The target is the epsilon chain of ATP synthase from Candidatus Pelagibacteraceae, possibly just one domain of it. The site lies mostly on beta strands, with a few loop residues, and mixes hydrophobic side chains with charged ones.

Target sequence: MQVDIVTPEKVLFSEKDISMVTIPGIEGQMGILDNHLPVVTFLKPGVINIEKSENKYFFTTGGVVDFKNNSLSILCQEVFDVKDFSDKQINNLKERANKKLEDTNSTDHDIFISNALIDELNLLKTK

The binder is a nanobody of 113 residues, which starts as: QVQLQESGGGLVQAGGSLRLSCAASGNTFSIYYMGWYRQAPGKEREFVAAIFESGNALYADSVKGRFTISRDNAKNTVYLQMNSLKPEDTAVYYCASLLGAYWGQGTQVTVSS

Numbering runs sequentially along each chain, not by an antibody scheme, and residues belong to the binder unless marked as the target's. Every structure and every swap's effect is inferred from a computer prediction, not measured.

How would you classify the predicted effect on affinity of Tyr33 to Asp in CDR1 with Leu99 to Phe in CDR3: enhancing, neutral or detrimental?

Result: Detrimental, so we keep the starting design. There, both residues rest against target Val64 and Leu75, and Leu99 also reaches target Cys76 and Gln77. The variant cannot be placed reliably, and this pair alone cannot tell us which swap is responsible.

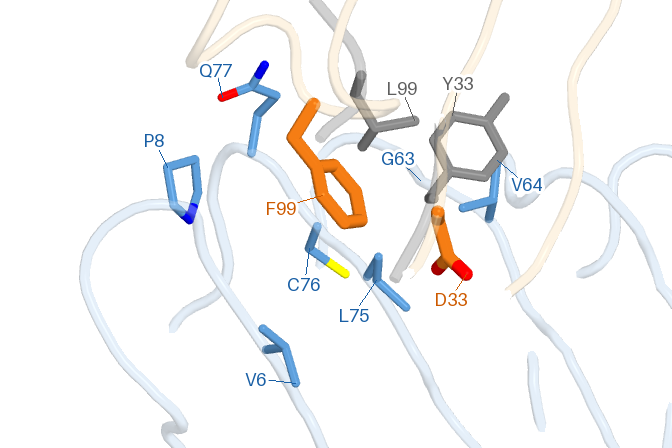
Tyr33 to Asp and Leu99 to Phe, overlaid on the earlier pose near target Val64 and Leu75, with old side chains gray, new ones orange and target residues blue. Each close-up shows one of several predicted models, with close polar atoms joined by dashes; the discussion ignores those that don't recur across predictions.

Which way does predicted affinity move with Phe29 to Asn in CDR1 and Tyr102 to Ala in CDR3?

Result: Upward, and both swaps carry forward. Position 29 trades a hydrophobic contact with target Val6 for hydrogen bonds to the backbone of target Thr7 and Pro8. Tyr102 only grazes target Pro8, and alanine makes no lasting contact. Elsewhere, Phe52 gains target Leu75, while Phe47 loses target Phe42. Neither swap can claim the credit alone.

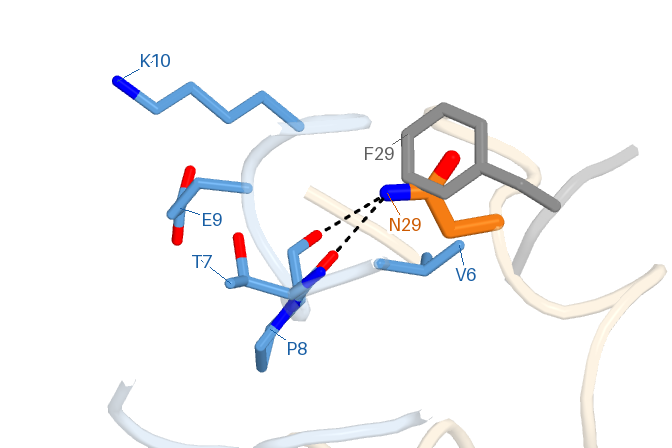
Phe29 to Asn beside target Val6, Thr7 and Pro8.

How would you describe the modelled impact on binding of Tyr32 to His in CDR1?

Result: Strongly negative, most likely. Tyrosine hydrogen-bonds to target Asp4 while lying against target Val6, Val11 and Leu75. Histidine yields no dependable pose, perhaps because its smaller, more polar ring cannot do both jobs.

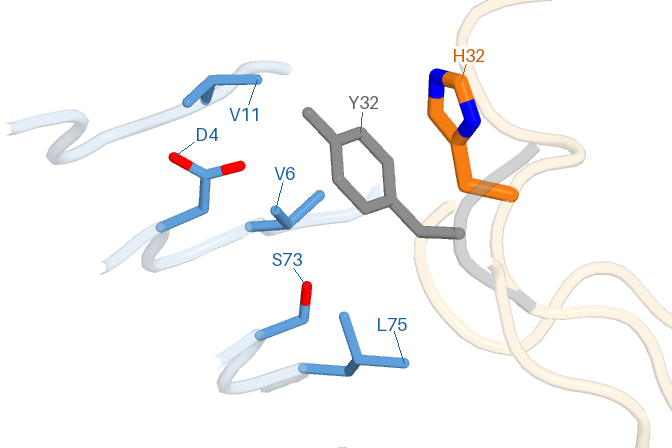
Tyr32 to His, overlaid on the earlier pose near target Asp4, Val6 and Val11.

Where should Leu99 to Phe, on its own, rank against the best design so far in predicted binding?

Result: Far above it, and we keep the swap. Leucine here touches target Leu75 and Cys76. Phenylalanine holds both and adds target Pro8, Gly63 and Gln77, so its broad ring seems to fill this patch more completely. That points to Asp33 as the trouble in the first pair, although the background has since changed.

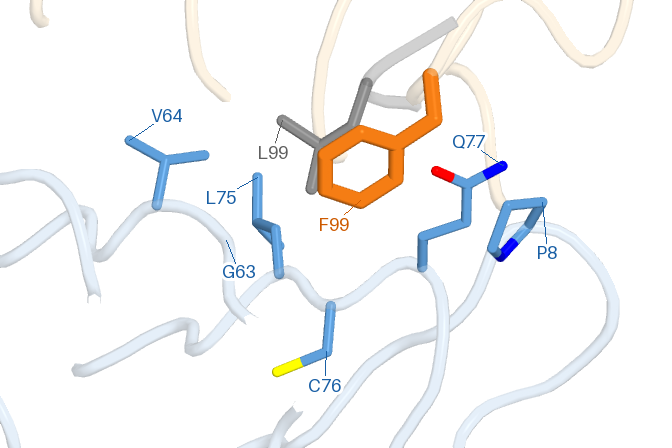
Leu99 to Phe among target Pro8, Gly63, Leu75, Cys76 and Gln77.

So if we introduce Ser54 to Asn in CDR2 along with Phe99 to Ile, does predicted binding go down?

Result: Yes, it drops steeply. Ser54 hydrogen-bonds to target Asp66 through both backbone and side chain, and leans on target Lys68. No reliable pose emerges. Asparagine may crowd that spot, or isoleucine may cover less than the ring does.

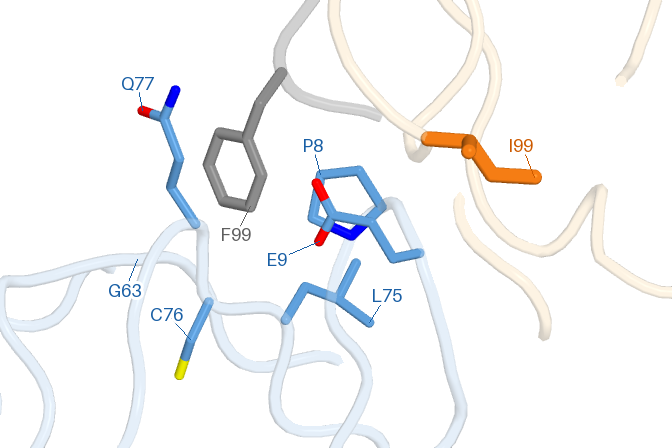
Phe99 to Ile, overlaid on the earlier pose near target Pro8 and Leu75.

Should we expect Tyr33 to Lys to leave binding intact, or change it?

Result: Change it, much for the worse in the prediction. Tyr33 now only brushes target Leu75, yet the lysine variant cannot be placed with confidence. The contacts do not explain this; possibly the ring supports the binder's own loops.

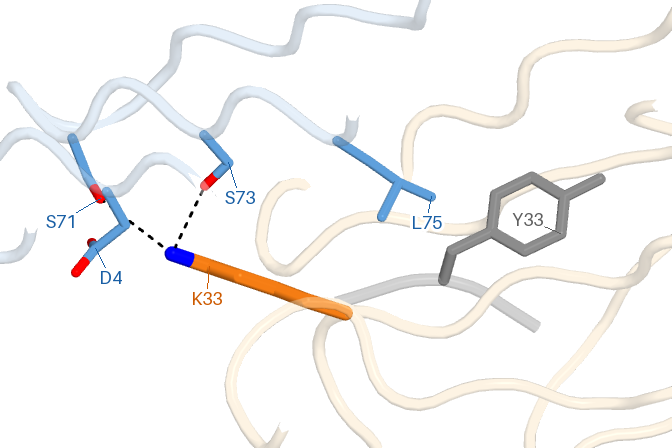
Tyr33 to Lys with target Asp4, Ser71, Ser73 and Leu75.

Is Phe52 to Met in CDR2, paired with Phe99 to Ile, enhancing, neutral or detrimental for computed affinity?

Result: Severely detrimental. Phe52 spans target Val40, Val64, Asp66 and Leu75, and with both rings gone there is no trustworthy pose. The replacements are still hydrophobic, which suggests that shape matters, but their effects cannot be separated.

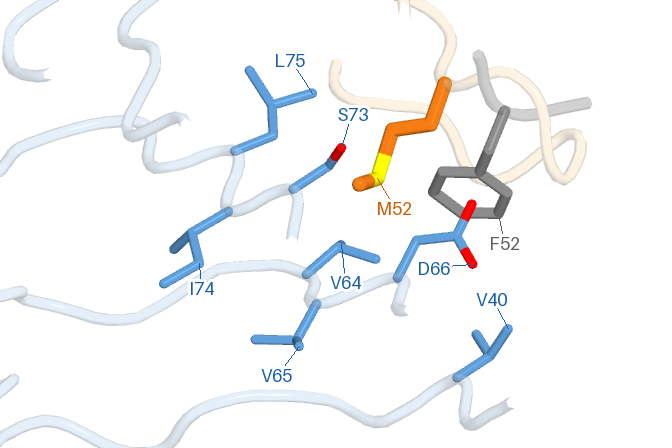
Phe52 to Met near target Val40, Val64, Asp66 and Leu75.

In which direction does modelled affinity go with Phe52 to Tyr?

Result: Sharply downward. The swap adds only a hydroxyl, yet the binder finds no convincing position. That polar tip may lack room, or a bonding partner, among target Val40, Val64 and Leu75.

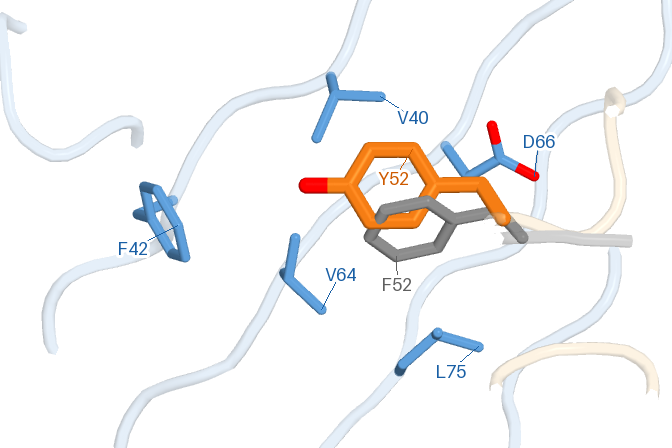
Phe52 to Tyr, overlaid on the earlier pose near target Val40, Phe42 and Val64.

What impact would you predict for Asn29 to Asp on binding?

Result: Negative, according to the model. The hydrogen bonds to the backbone of target Thr7 and Pro8 vanish with nothing steady in their place, and Ala101 loses target Pro8. A plausible reason is that aspartate's side chain cannot donate a hydrogen bond, and its charge is costly to shield from water.

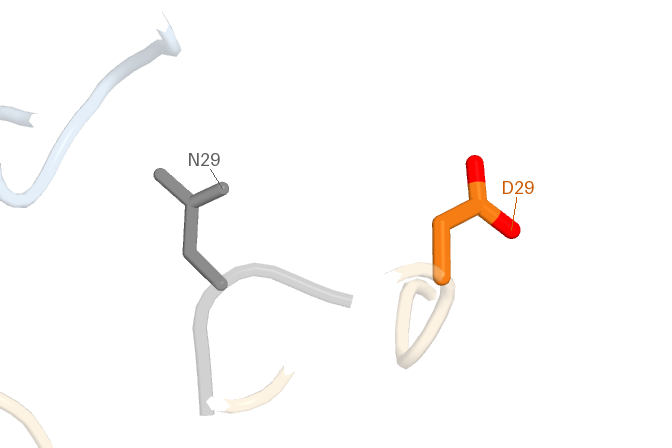
Asn29 to Asp, with the old binder overlaid on the new pose and no target residue near enough to draw.

How does a design with Ser54 to Asn and, in CDR3, Leu98 to Ile rank against the best design so far?

Result: Far below it in predicted binding. Leu98 sits against target Thr7, Pro8 and Leu75, and Ser54 holds target Asp66, whereas the variant has no reliable pose. Isoleucine branches nearer the backbone and may fit poorly, but Asn54 could equally be responsible.

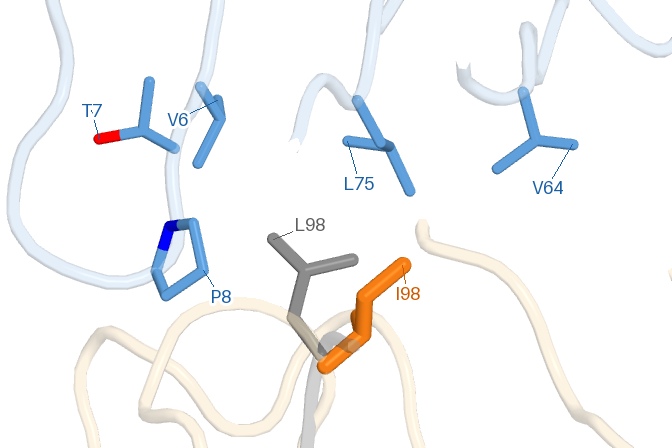
Leu98 to Ile, overlaid on the earlier pose near target Thr7, Pro8 and Leu75.

If we combine Tyr33 to Asn with Phe99 to Trp, does computed binding fall?

Result: Yes, a long way, and the pose becomes uncertain. Tryptophan may be too large for the space by target Gly63 and Cys76. However, every other design lacking Tyr33 also does worse, so we cannot single out tryptophan.

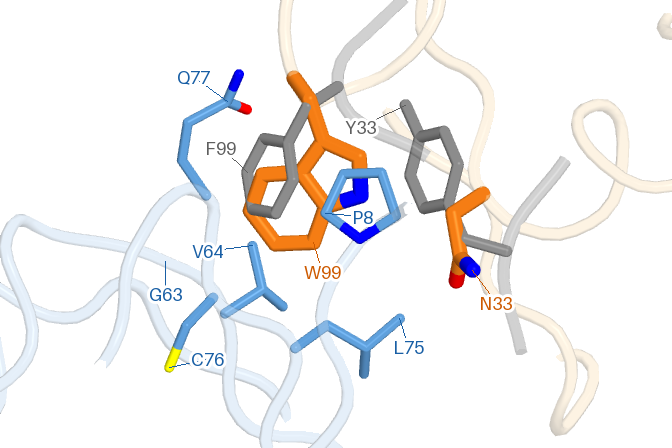
Phe99 to Trp and Tyr33 to Asn with target Pro8, Gly63, Val64 and Leu75.

Would you expect the reversal of Asn29 to Phe to preserve binding, or alter it?

Result: Preserve it, as modelled, and Asn29 stays. The ring lies against target Val6, Thr7 and Pro8, apparently making up for the lost hydrogen bonds. This cautions us against crediting the earlier paired gain to Asn29 alone.

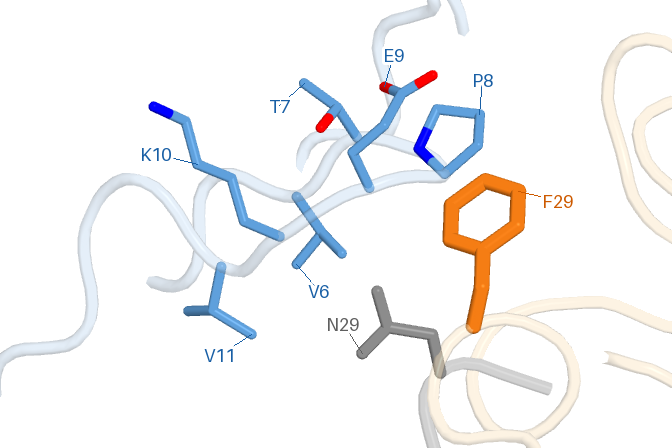
Asn29 to Phe beside target Val6, Thr7 and Pro8.

How do you classify Ser54 to Asp for predicted affinity: enhancing, neutral or detrimental?

Result: Highly detrimental. Serine's hydroxyl bonds to target Asp66, and aspartate would set one negative charge against another. Repulsion probably outweighs any attraction to target Lys68, though there is no dependable pose to confirm it.

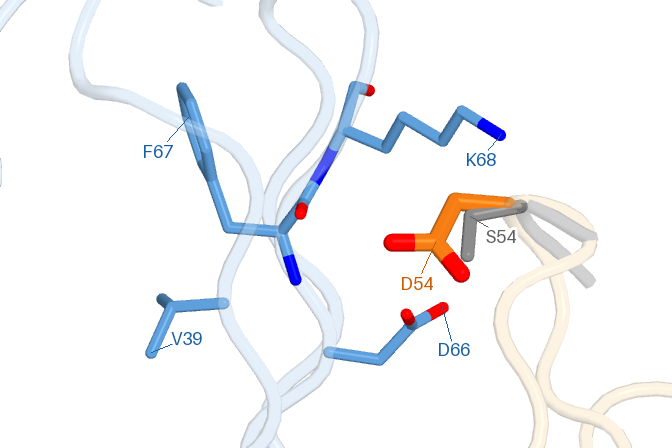
Ser54 to Asp, overlaid on the earlier pose near target Asp66 and Lys68.

Where does computed affinity head with Glu53 to Lys in CDR2?

Result: Upward, giving a new best design so far. Glutamate sits near the like charge of target Asp66, whereas lysine forms a salt bridge with target Asp4. The swap appears to turn a repulsion into an attraction. Tyr32 also picks up target Ser73, while Leu98 lets go of target Thr7.

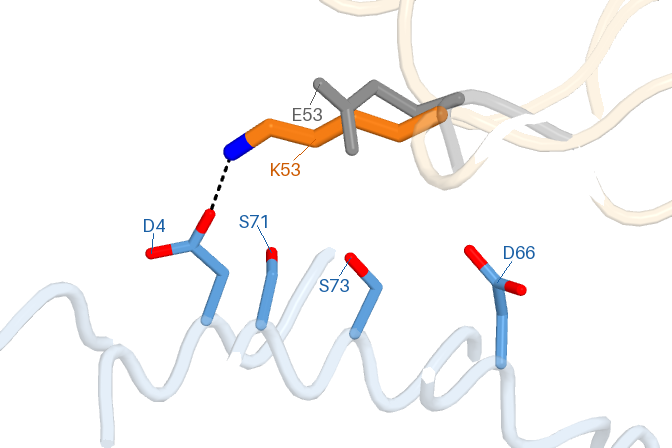
Glu53 to Lys with target Asp4 and Asp66.

How would you describe what Tyr32 to Asn does to modelled binding?

Result: Very negative, in all likelihood. Of tyrosine's partners, target Asp4, Val6, Val11, Ser73 and Leu75, asparagine keeps only the last. The Lys53 salt bridge goes too, as do hydrogen bonds from Asn29 and Ser54, suggesting that the ring steadies the wider interface.

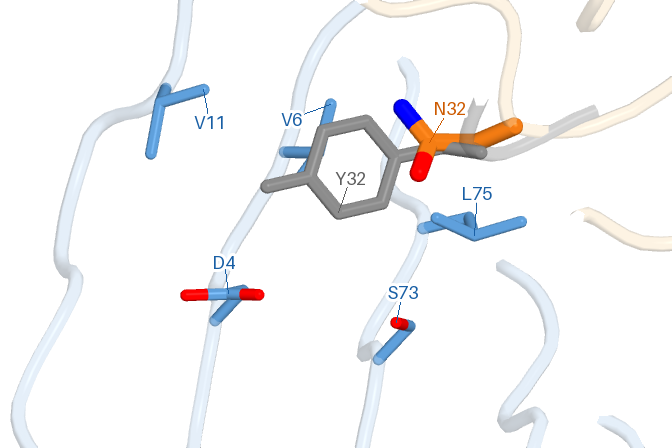
Tyr32 to Asn near target Asp4, Val6, Val11 and Leu75.

Where would you place Asn56 to Met, in CDR2, relative to the best design so far?

Result: Far below it in expected binding. Asparagine hydrogen-bonds to target Asp66 and the backbone of target Phe67. Methionine still touches target Val40 and Lys68 and adds target Pro38 and Val39, but forms neither bond. The extra packing seems a poor exchange.

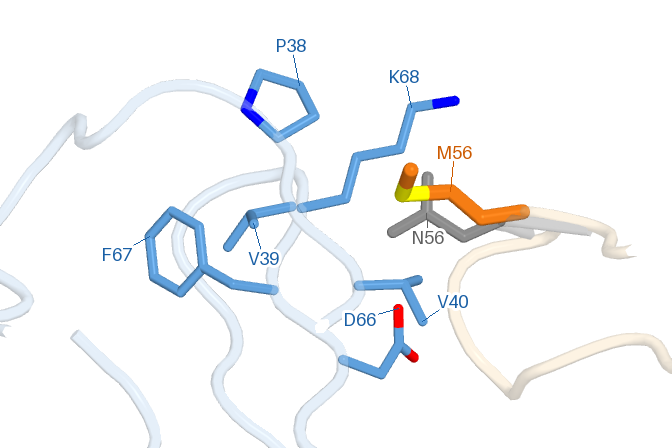
Asn56 to Met near target Pro38, Val40, Asp66 and Phe67.

So does predicted binding go down with Ala101 to Val in CDR3?

Result: No, it holds about steady, and we retain alanine. Both side chains touch only target Pro8, so valine's extra bulk finds no new partner.

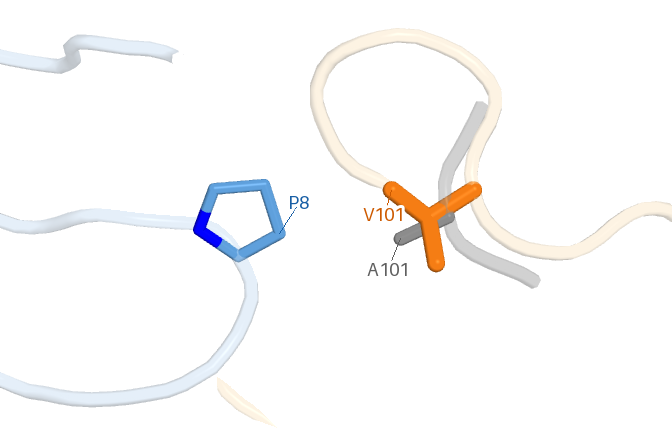
Ala101 to Val beside target Pro8.

Should Tyr32 to Asp leave modelled binding as it is, or change it?

Result: Change it, greatly for the worse. The variant has no credible pose. Aspartate removes the ring that covers target Val6, Val11 and Leu75, and presumably repels target Asp4 as well.

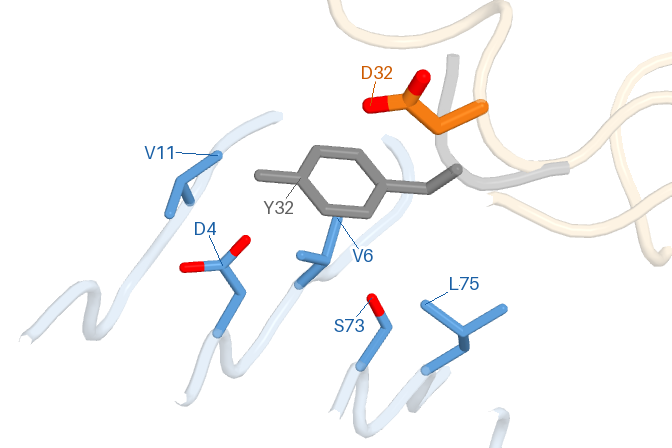
Tyr32 to Asp, overlaid on the earlier pose near target Asp4, Val6 and Leu75.

The best design overall carries Phe29 to Asn, Glu53 to Lys, Leu99 to Phe and Tyr102 to Ala. Its interface is modelled with confidence, and its predicted binding is far better than that of the start.

Its sequence is: QVQLQESGGGLVQAGGSLRLSCAASGNTNSIYYMGWYRQAPGKEREFVAAIFKSGNALYADSVKGRFTISRDNAKNTVYLQMNSLKPEDTAVYYCASLFGAAWGQGTQVTVSS

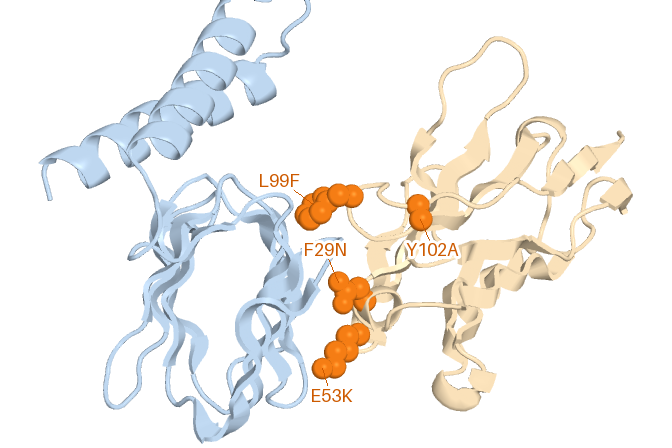
The whole final complex, with the target pale blue, the binder pale orange and side chains that differ from the start as orange spheres.

What, then, does this target want? The predictions favor aromatic rings around target Leu75: Tyr32, which also bonds to target Asp4, Phe52 against target Val40 and Val64, and Phe99 by target Pro8 and Cys76. At the acidic patch they favor Lys53 opposite target Asp4, and small neutral hydrogen-bond donors, Ser54 and Asn56, at target Asp66.

They tolerate asparagine or phenylalanine at position 29, and alanine or valine at 101. They favor keeping Tyr33 despite its slight contact, and Leu98 on weaker evidence. They argue against acidic side chains at 29, 32, 53 and 54, smaller residues at 32, an added hydroxyl at 52, and trading the hydrogen bonds at 56 for hydrophobic bulk.